# Mutating a nanobody against Soj

The target is the bacterial sporulation initiation inhibitor protein Soj.

Target sequence: MINRKTIAIANQKGGVGKTNITFNLSGALAERKKRILLIDLDQQGNLSSALLNNIYNLDTTIVDILLDDATPVTQVIQKTSFPNIDIIPSNIDLSRIDIHLAAEPDAQYFLVDKLKEIRDSYHYIFIDCPPSLGLATRIGLVAADEVIIPLECHEWAVKGTAYLRGAIAKIRKRANPKLKIMGYLINRFDGRRKLEEIYRDTILESFKGKVFKVHLKNSVKYAETATFKMPITSYLPSSEQAEEYRKLAREILGYG

Starting nanobody, numbered sequentially like the target: QVQLVESGGGLVQAGGSLRLSCAASGSIFSITIMGWYRQAPGKQRELVAAISNKRKAGYADSVKGRFTISRDNAKNTVYLQMNSLKPGDTAVYYCNLDQFEPEDPEEYWGQGTQVTVSS

The predicted pose of the binder on its target:
């Protein structure tokens, strides 16, 4: 058995960098020879677009295994151009689950059940959740062992996580008792701004050991990774930005 | 519950000064950020200054050097000293308390106090 963890990346607030984190973290772990499966649960398909060409014309997506129990998960897994990184992609068709699964009482289990078929194939499975607390996010959280919660250091940081923490607590009581928060990940940090320092320091004081030690800085280089479809460790391997993601990867691997 | 009561607003000529106060009462968590926001007509509310429970202060660029935030933790009161006021500082000023309780984070707002700077 080589699967170490299934990790959801979630926040109900959009624009906090979930997809960019998923993309770049996978590159840093793959650099260390970890076999990675990425699962795109966002109908916008931003993660899929970063890793595949022409997502408009995909033959199969995540929706095919969510709506059809007979479809093996291996039919929807696609290799990427990056060694050790595979993806289950998404596009606008994922919106269909809200209608087709509305009356299905077990819908939240459909992904975790499919992942049992491949549990020995990957060291890490990352689930890129949409910026909502709807069915897709519940499906992702029920399938996960742990959750990474990206934060920005501004006045909405703590309040913006309350609904997600409530959803996690509900899922832990019934559908997925093992689910836990791996940690809060400070993203887009600008250490030159005193207001951001104040929020960061206050978050660290309150949450203590629940915050990742690496704080991802604000940088246009991260936006360029999505444009050029290259993880930061491949795009600019000698950069400070690549080293930030190598530090994050080391924390997840248990090196501290 | 937490209640915030603002005072100190008013009409002042350009170049003048005002001092805003905001007293917080109720069950207040020890790890907080208190701050002042302002909202001019037709504009979105913006953060003016914030100060942590350890009295580390930060400011928006538009008020840096002119405004000073301070807090008295024993009285749960935050102050905004506004010097060298400009007509562009005209707004309703709101006090905010942001509680960083890990299990029950919450924020509270005052009802606002008008500051009007005549040219």

Every structure and binding effect below comes from a structure prediction model, so each is a plausible estimate and none is a measurement.

## 1. F100Y and P105V

In the binder's CDR3 loop, F100 rests against Soj's V158, Y199, T202 and I203 and makes a backbone hydrogen bond to S206, while binder P105 touches Soj's V158 and R165. What do F100Y and P105V do together?

They are expected to enhance affinity, and this mutant becomes the parent sequence. Y100 keeps only Soj's V158 and T202, and V105 lies against its V158 and K159. Elsewhere, binder D61 gains a salt bridge to Soj's R193, while binder N53 loses a hydrogen bond to Soj's E205. Removing a rigid proline may let the loop settle differently, but neither mutation can be credited alone.

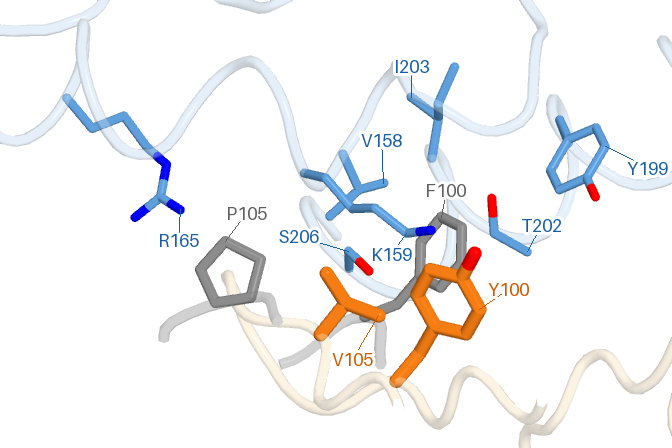
F100Y and P105V near Soj's V158, K159 and T202, with old side chains gray, new ones orange and target residues blue. Dashes in these pictures mark polar contacts in a single prediction; a bond that most other predictions lack is treated as absent in the text.

## 2. A50L and E103H

A50 in CDR2 only grazes Soj's L195, I198 and Y199. E103 in CDR3 forms a salt bridge with Soj's K210, touches F207 and makes backbone hydrogen bonds to R165 and S206. How does a mutant with A50L and E103H fare?

It is expected to reduce affinity and is dropped. L50 does reach Soj's L195 and Y199, but H103, though touching its R165 and K210, gives up the salt bridge and the S206 and F207 contacts. Losing the negative charge may outweigh the added hydrophobic contact.

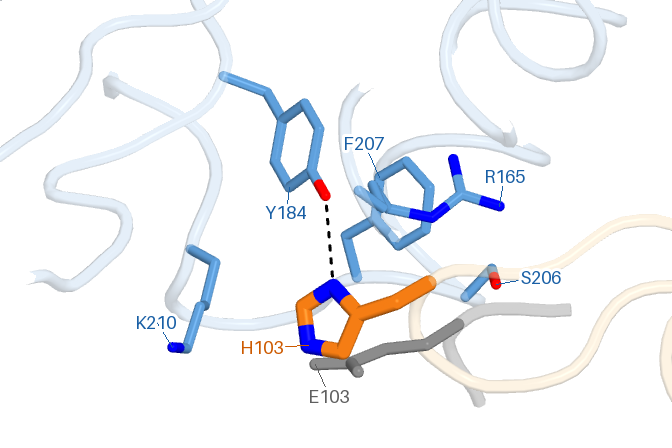
E103H beside Soj's R165, S206, F207 and K210.

## 3. G58S

G58 in CDR2 makes only faint contact with K194, L195 and I198 on a Soj helix. What follows from G58S?

A large reduction in affinity is expected, so glycine stays. S58 presses against Soj's K194 and L195 and hydrogen-bonds to the L195 backbone, but binder D61 loses its salt bridge to Soj's R193. Even a small side chain here may nudge the nanobody out of its preferred position.

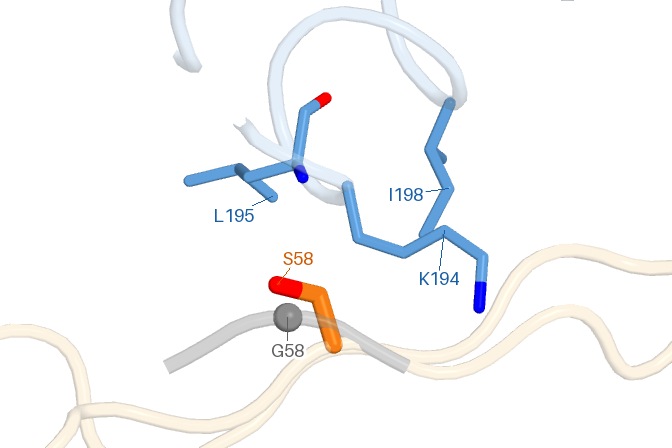
G58S next to Soj's K194, L195 and I198.

## 4. K56Y and E107W

K56 in CDR2 leans on Soj's I198 and pairs with D201, close to the like-charged R200. E107 in CDR3 pairs with Soj's K159. What happens when K56Y and E107W make both aromatic?

The pair is expected to reduce affinity sharply and is not kept. The mutant cannot be placed reliably on Soj, so its contacts are unknown. Neither ring can form a salt bridge, and losing both charge pairs is a likely cause.

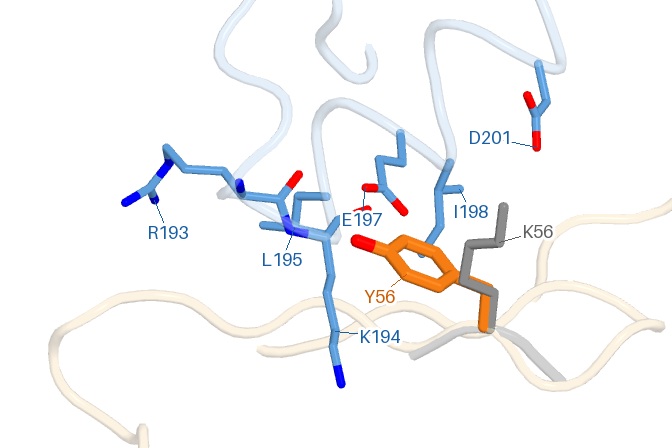
K56Y overlaid on the parent's pose, near Soj's E197, I198 and D201.

## 5. G58I

Binder G58 skirts Soj's K194 and the hydrophobic L195 and I198. How does the hydrophobic mutation G58I compare?

Predicted affinity falls steeply, and the parent sequence stands. No dependable binding arrangement emerges. As with serine, there is probably too little room for a side chain, whatever its chemistry.

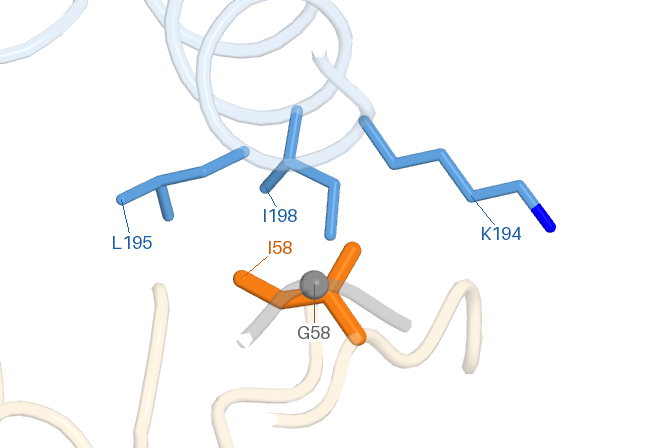
G58I with Soj's K194, L195 and I198.

## 6. A50R and Y59W

In CDR2, A50 sits at the fringe of Soj's L195, I198 and Y199, and Y59 just brushes the same L195. What is the effect of A50R with Y59W?

These mutations are expected to reduce affinity greatly and are discarded. The model finds no convincing complex. A long, charged arginine may fit poorly against this hydrophobic patch, though the bulky tryptophan could also contribute.

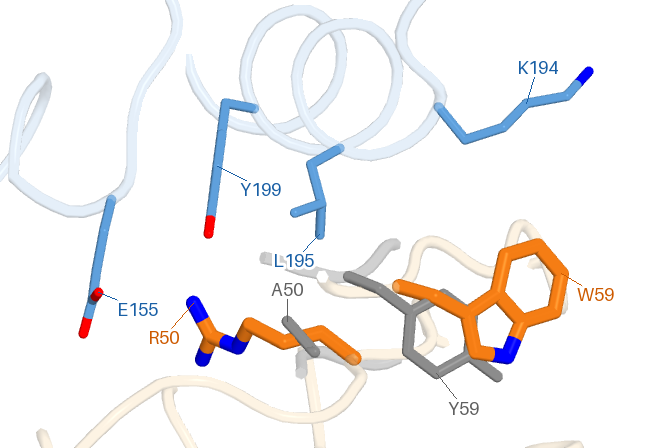
A50R and Y59W near Soj's E155, K194, L195 and Y199.

## 7. G58L, Y100Q, E103D and V105Y

Binder G58 lies near Soj's K194, L195 and I198. In CDR3, Y100 touches Soj's V158 and T202, E103 engages its R165, S206, F207 and K210, and V105 meets its V158 and K159. What comes of combining G58L, Y100Q, E103D and V105Y?

Much lower affinity is expected, and none is carried forward. The mutant's position on Soj is uncertain. Given the earlier mutations of G58, leucine is a reasonable suspect, but its effect cannot be separated from the CDR3 changes.

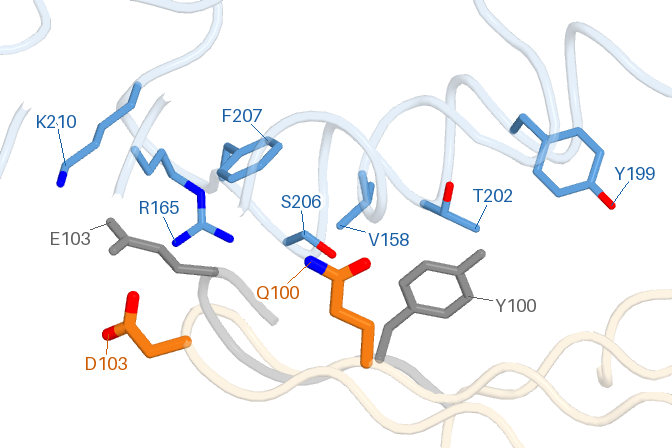
Y100Q and E103D overlaid on the parent's pose, near Soj's V158, R165, T202 and K210.

## 8. I33Y, K56R, Y59M and V105G

I33 in CDR1 nestles against Soj's I198, Y199 and T202. Binder K56 contacts Soj's I198 and D201, Y59 grazes its L195, and V105 rests on its V158 and K159. Where do I33Y, K56R, Y59M and V105G lead?

Together they are expected to reduce affinity strongly, leaving the parent sequence in place. There is no trustworthy complex to inspect. Arginine preserves the charge at 56, so crowding by Y33 or lost packing at 105 seems more likely, although no mutation is isolated.

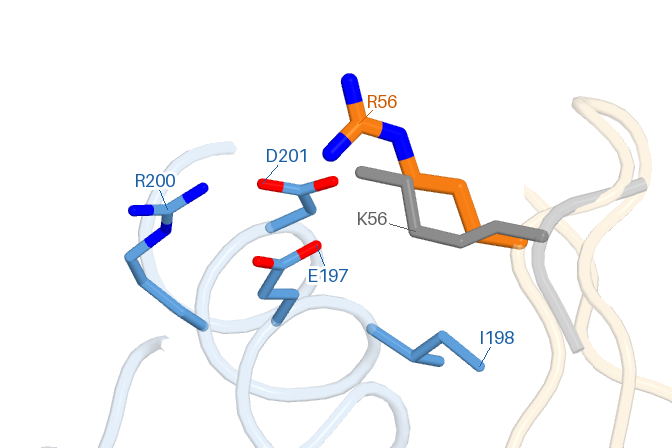
K56R overlaid on the parent's pose, beside Soj's E197, I198, R200 and D201.

## 9. P102G

P102 in CDR3 now scarcely reaches Soj's S206. What does P102G change?

This mutation is expected to enhance affinity and joins the parent sequence. The G102 backbone hydrogen-bonds to Soj's S206. Neighboring binder E103 loses its own backbone bond to that serine but gains packing and a salt bridge with Soj's R165. Glycine's flexibility probably lets the loop turn its acidic side chain toward the arginine.

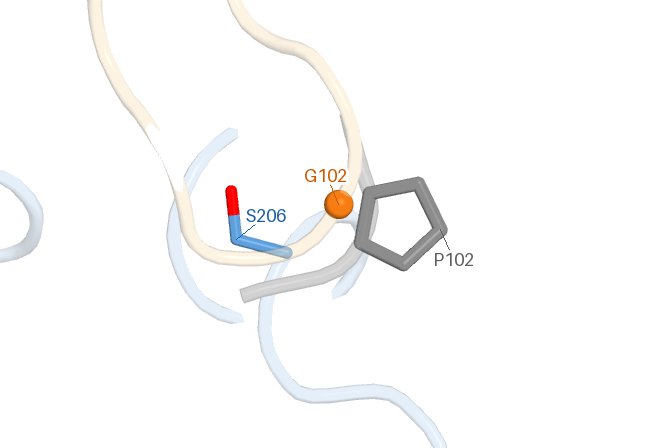
P102G beside Soj's S206.

## 10. E107D

Binder E107 forms a salt bridge with Soj's K159. Does shortening it through E107D matter?

Affinity is expected to stay about the same, and the parent sequence is retained. D107 makes the same salt bridge, which suggests that the flexible lysine can accommodate either acid.

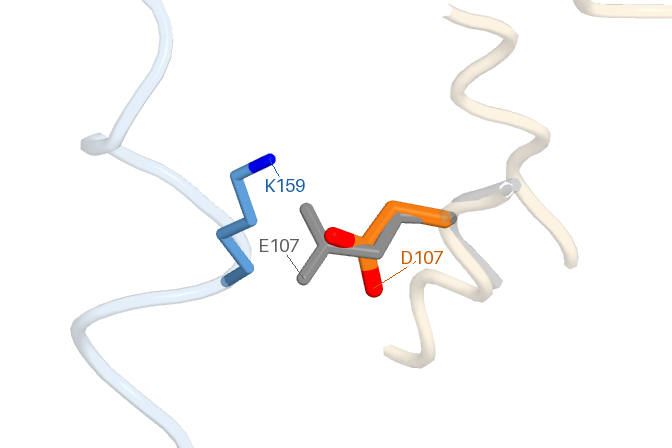
E107D facing Soj's K159.

## 11. I31Y, Y59L, G102K and V105N

I31 in CDR1 touches Soj's E205, and binder Y59 skims Soj's L195. In CDR3, G102 bonds to Soj's S206 and V105 lies on its V158 and K159. How do I31Y, Y59L, G102K and V105N affect binding?

The set is expected to reduce affinity and is left behind. Y31 adds contact with Soj's T202 and L59 stays peripheral, but K102 loses the hydrogen bond and N105 hardly reaches Soj's K159. A looser CDR3 may cost more than the tyrosine adds.

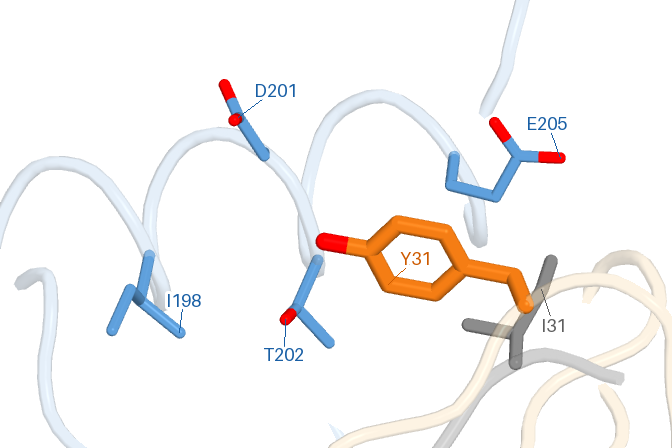
I31Y near Soj's I198, D201, T202 and E205.

## 12. F29S, I31L, Y59F and E107D

F29 in CDR1 has no consistent contact with Soj. Binder I31 touches Soj's E205, Y59 brushes its L195, and E107 pairs with its K159. What results from F29S, I31L, Y59F and E107D?

Enhanced affinity is expected, and all four enter the parent sequence. Their own contacts are essentially unchanged, but binder D104 gains a salt bridge with Soj's R165. That pairing may explain the gain. E107D alone makes little difference, and the contacts do not reveal which mutation is responsible.

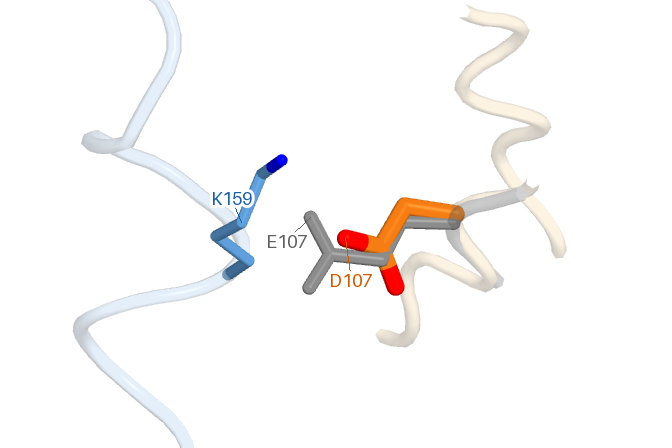
E107D in this combined mutant, with Soj's K159.

## 13. I33H and E103R

Binder I33 sits against Soj's I198, Y199 and T202, while binder E103 forms salt bridges with Soj's R165 and K210 and touches F207. What should I33H with E103R do?

They are expected to reduce affinity severely and are rejected. The model cannot settle on a bound position. R103 would bring positive charge to two positive target residues, and H33 would put a polar ring on a largely hydrophobic surface, so either could be to blame.

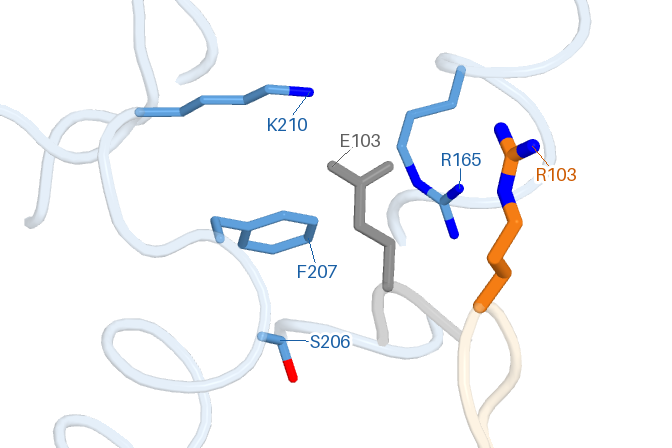
E103R overlaid on the parent's pose, near Soj's R165, S206, F207 and K210.

## 14. G58F, Y100F, G102I and D107K

Binder G58 borders Soj's K194, L195 and I198. In CDR3, Y100 touches Soj's V158 and T202, G102 bonds to its S206, and D107 pairs with its K159. How does a mutant carrying G58F, Y100F, G102I and D107K compare?

Its expected affinity is far lower, so it is set aside. The nanobody shifts, with F58 on Soj's L195 and F100 against its Y199, T202, I203 and S206. I102 loses the hydrogen bond, and K107 turns to Soj's W156 and the E155 backbone. Soj's K159 loses its salt bridges to binder positions 98 and 107, and its R193 parts from binder D61. Bulk at 58 and charge reversal at 107 plausibly drive the shift.

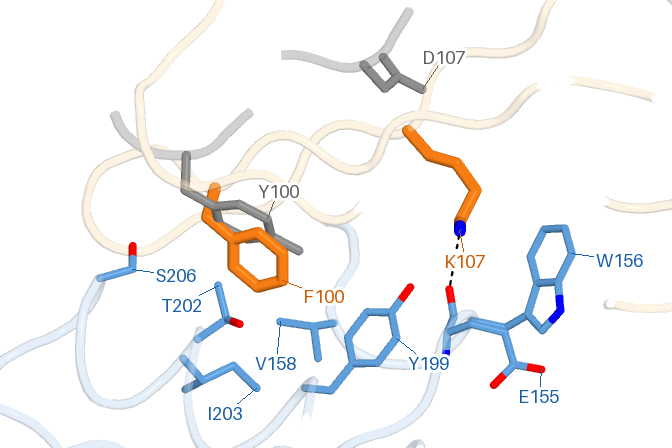
Y100F and D107K near Soj's E155, W156, Y199 and T202.

## 15. E106T

E106 in CDR3 has no lasting contact with Soj in the parent sequence. What is the consequence of E106T?

No real change in affinity is expected, and glutamate is kept. T106 finds no steady partner either, so this particular charge appears dispensable.

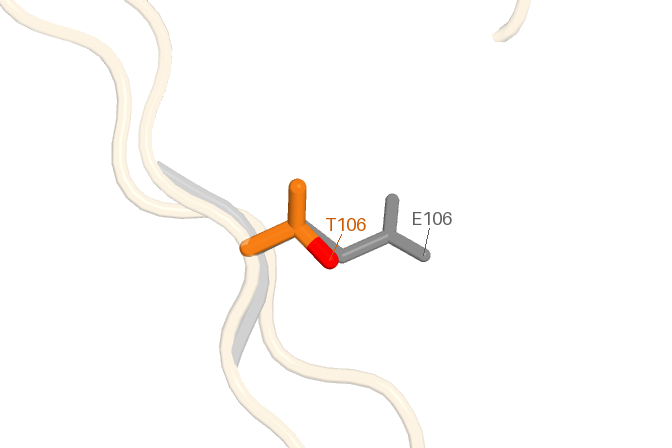
E106T, with no Soj residue near enough to be drawn.

## What the predictions favor

The best design is mutant 12, which carries F29S, I31L, Y59F, F100Y, P102G, P105V and E107D. Together these are expected to enhance affinity greatly over the start, and the interface is modelled with confidence.

Final sequence: QVQLVESGGGLVQAGGSLRLSCAASGSISSLTIMGWYRQAPGKQRELVAAISNKRKAGFADSVKGRFTISRDNAKNTVYLQMNSLKPGDTAVYYCNLDQYEGEDVEDYWGQGTQVTVSS

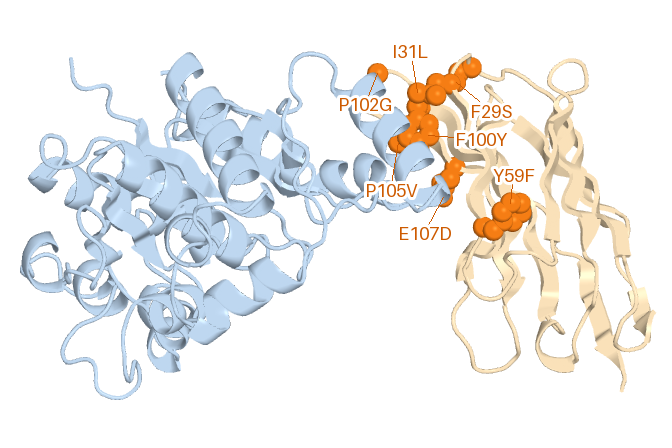
The final complex, with Soj pale blue, the nanobody pale orange and side chains that differ from the start as orange spheres.

The predictions favor an acidic CDR3 facing Soj's basic residues. Binder D98 and either acid at 107 pair with Soj's K159, E103 pairs with its R165 and K210, and D104 also reaches its R165. Glycine at 102 appears to help arrange this loop. Outside it, binder K56 and D61 complement Soj's D201 and R193.

Packing comes from hydrophobic or aromatic side chains on Soj's helices: binder I33 on I198, Y199 and T202, binder L47 on L195, binder L31 on E205, and binder Y100 and V105 around V158.

The predictions disfavor every replacement tried for binder G58, even serine. With less certainty, because the mutations come in groups, they also argue against removing or reversing the charges at 103 and 107, enlarging A50, or replacing I33 with a bulky or polar ring.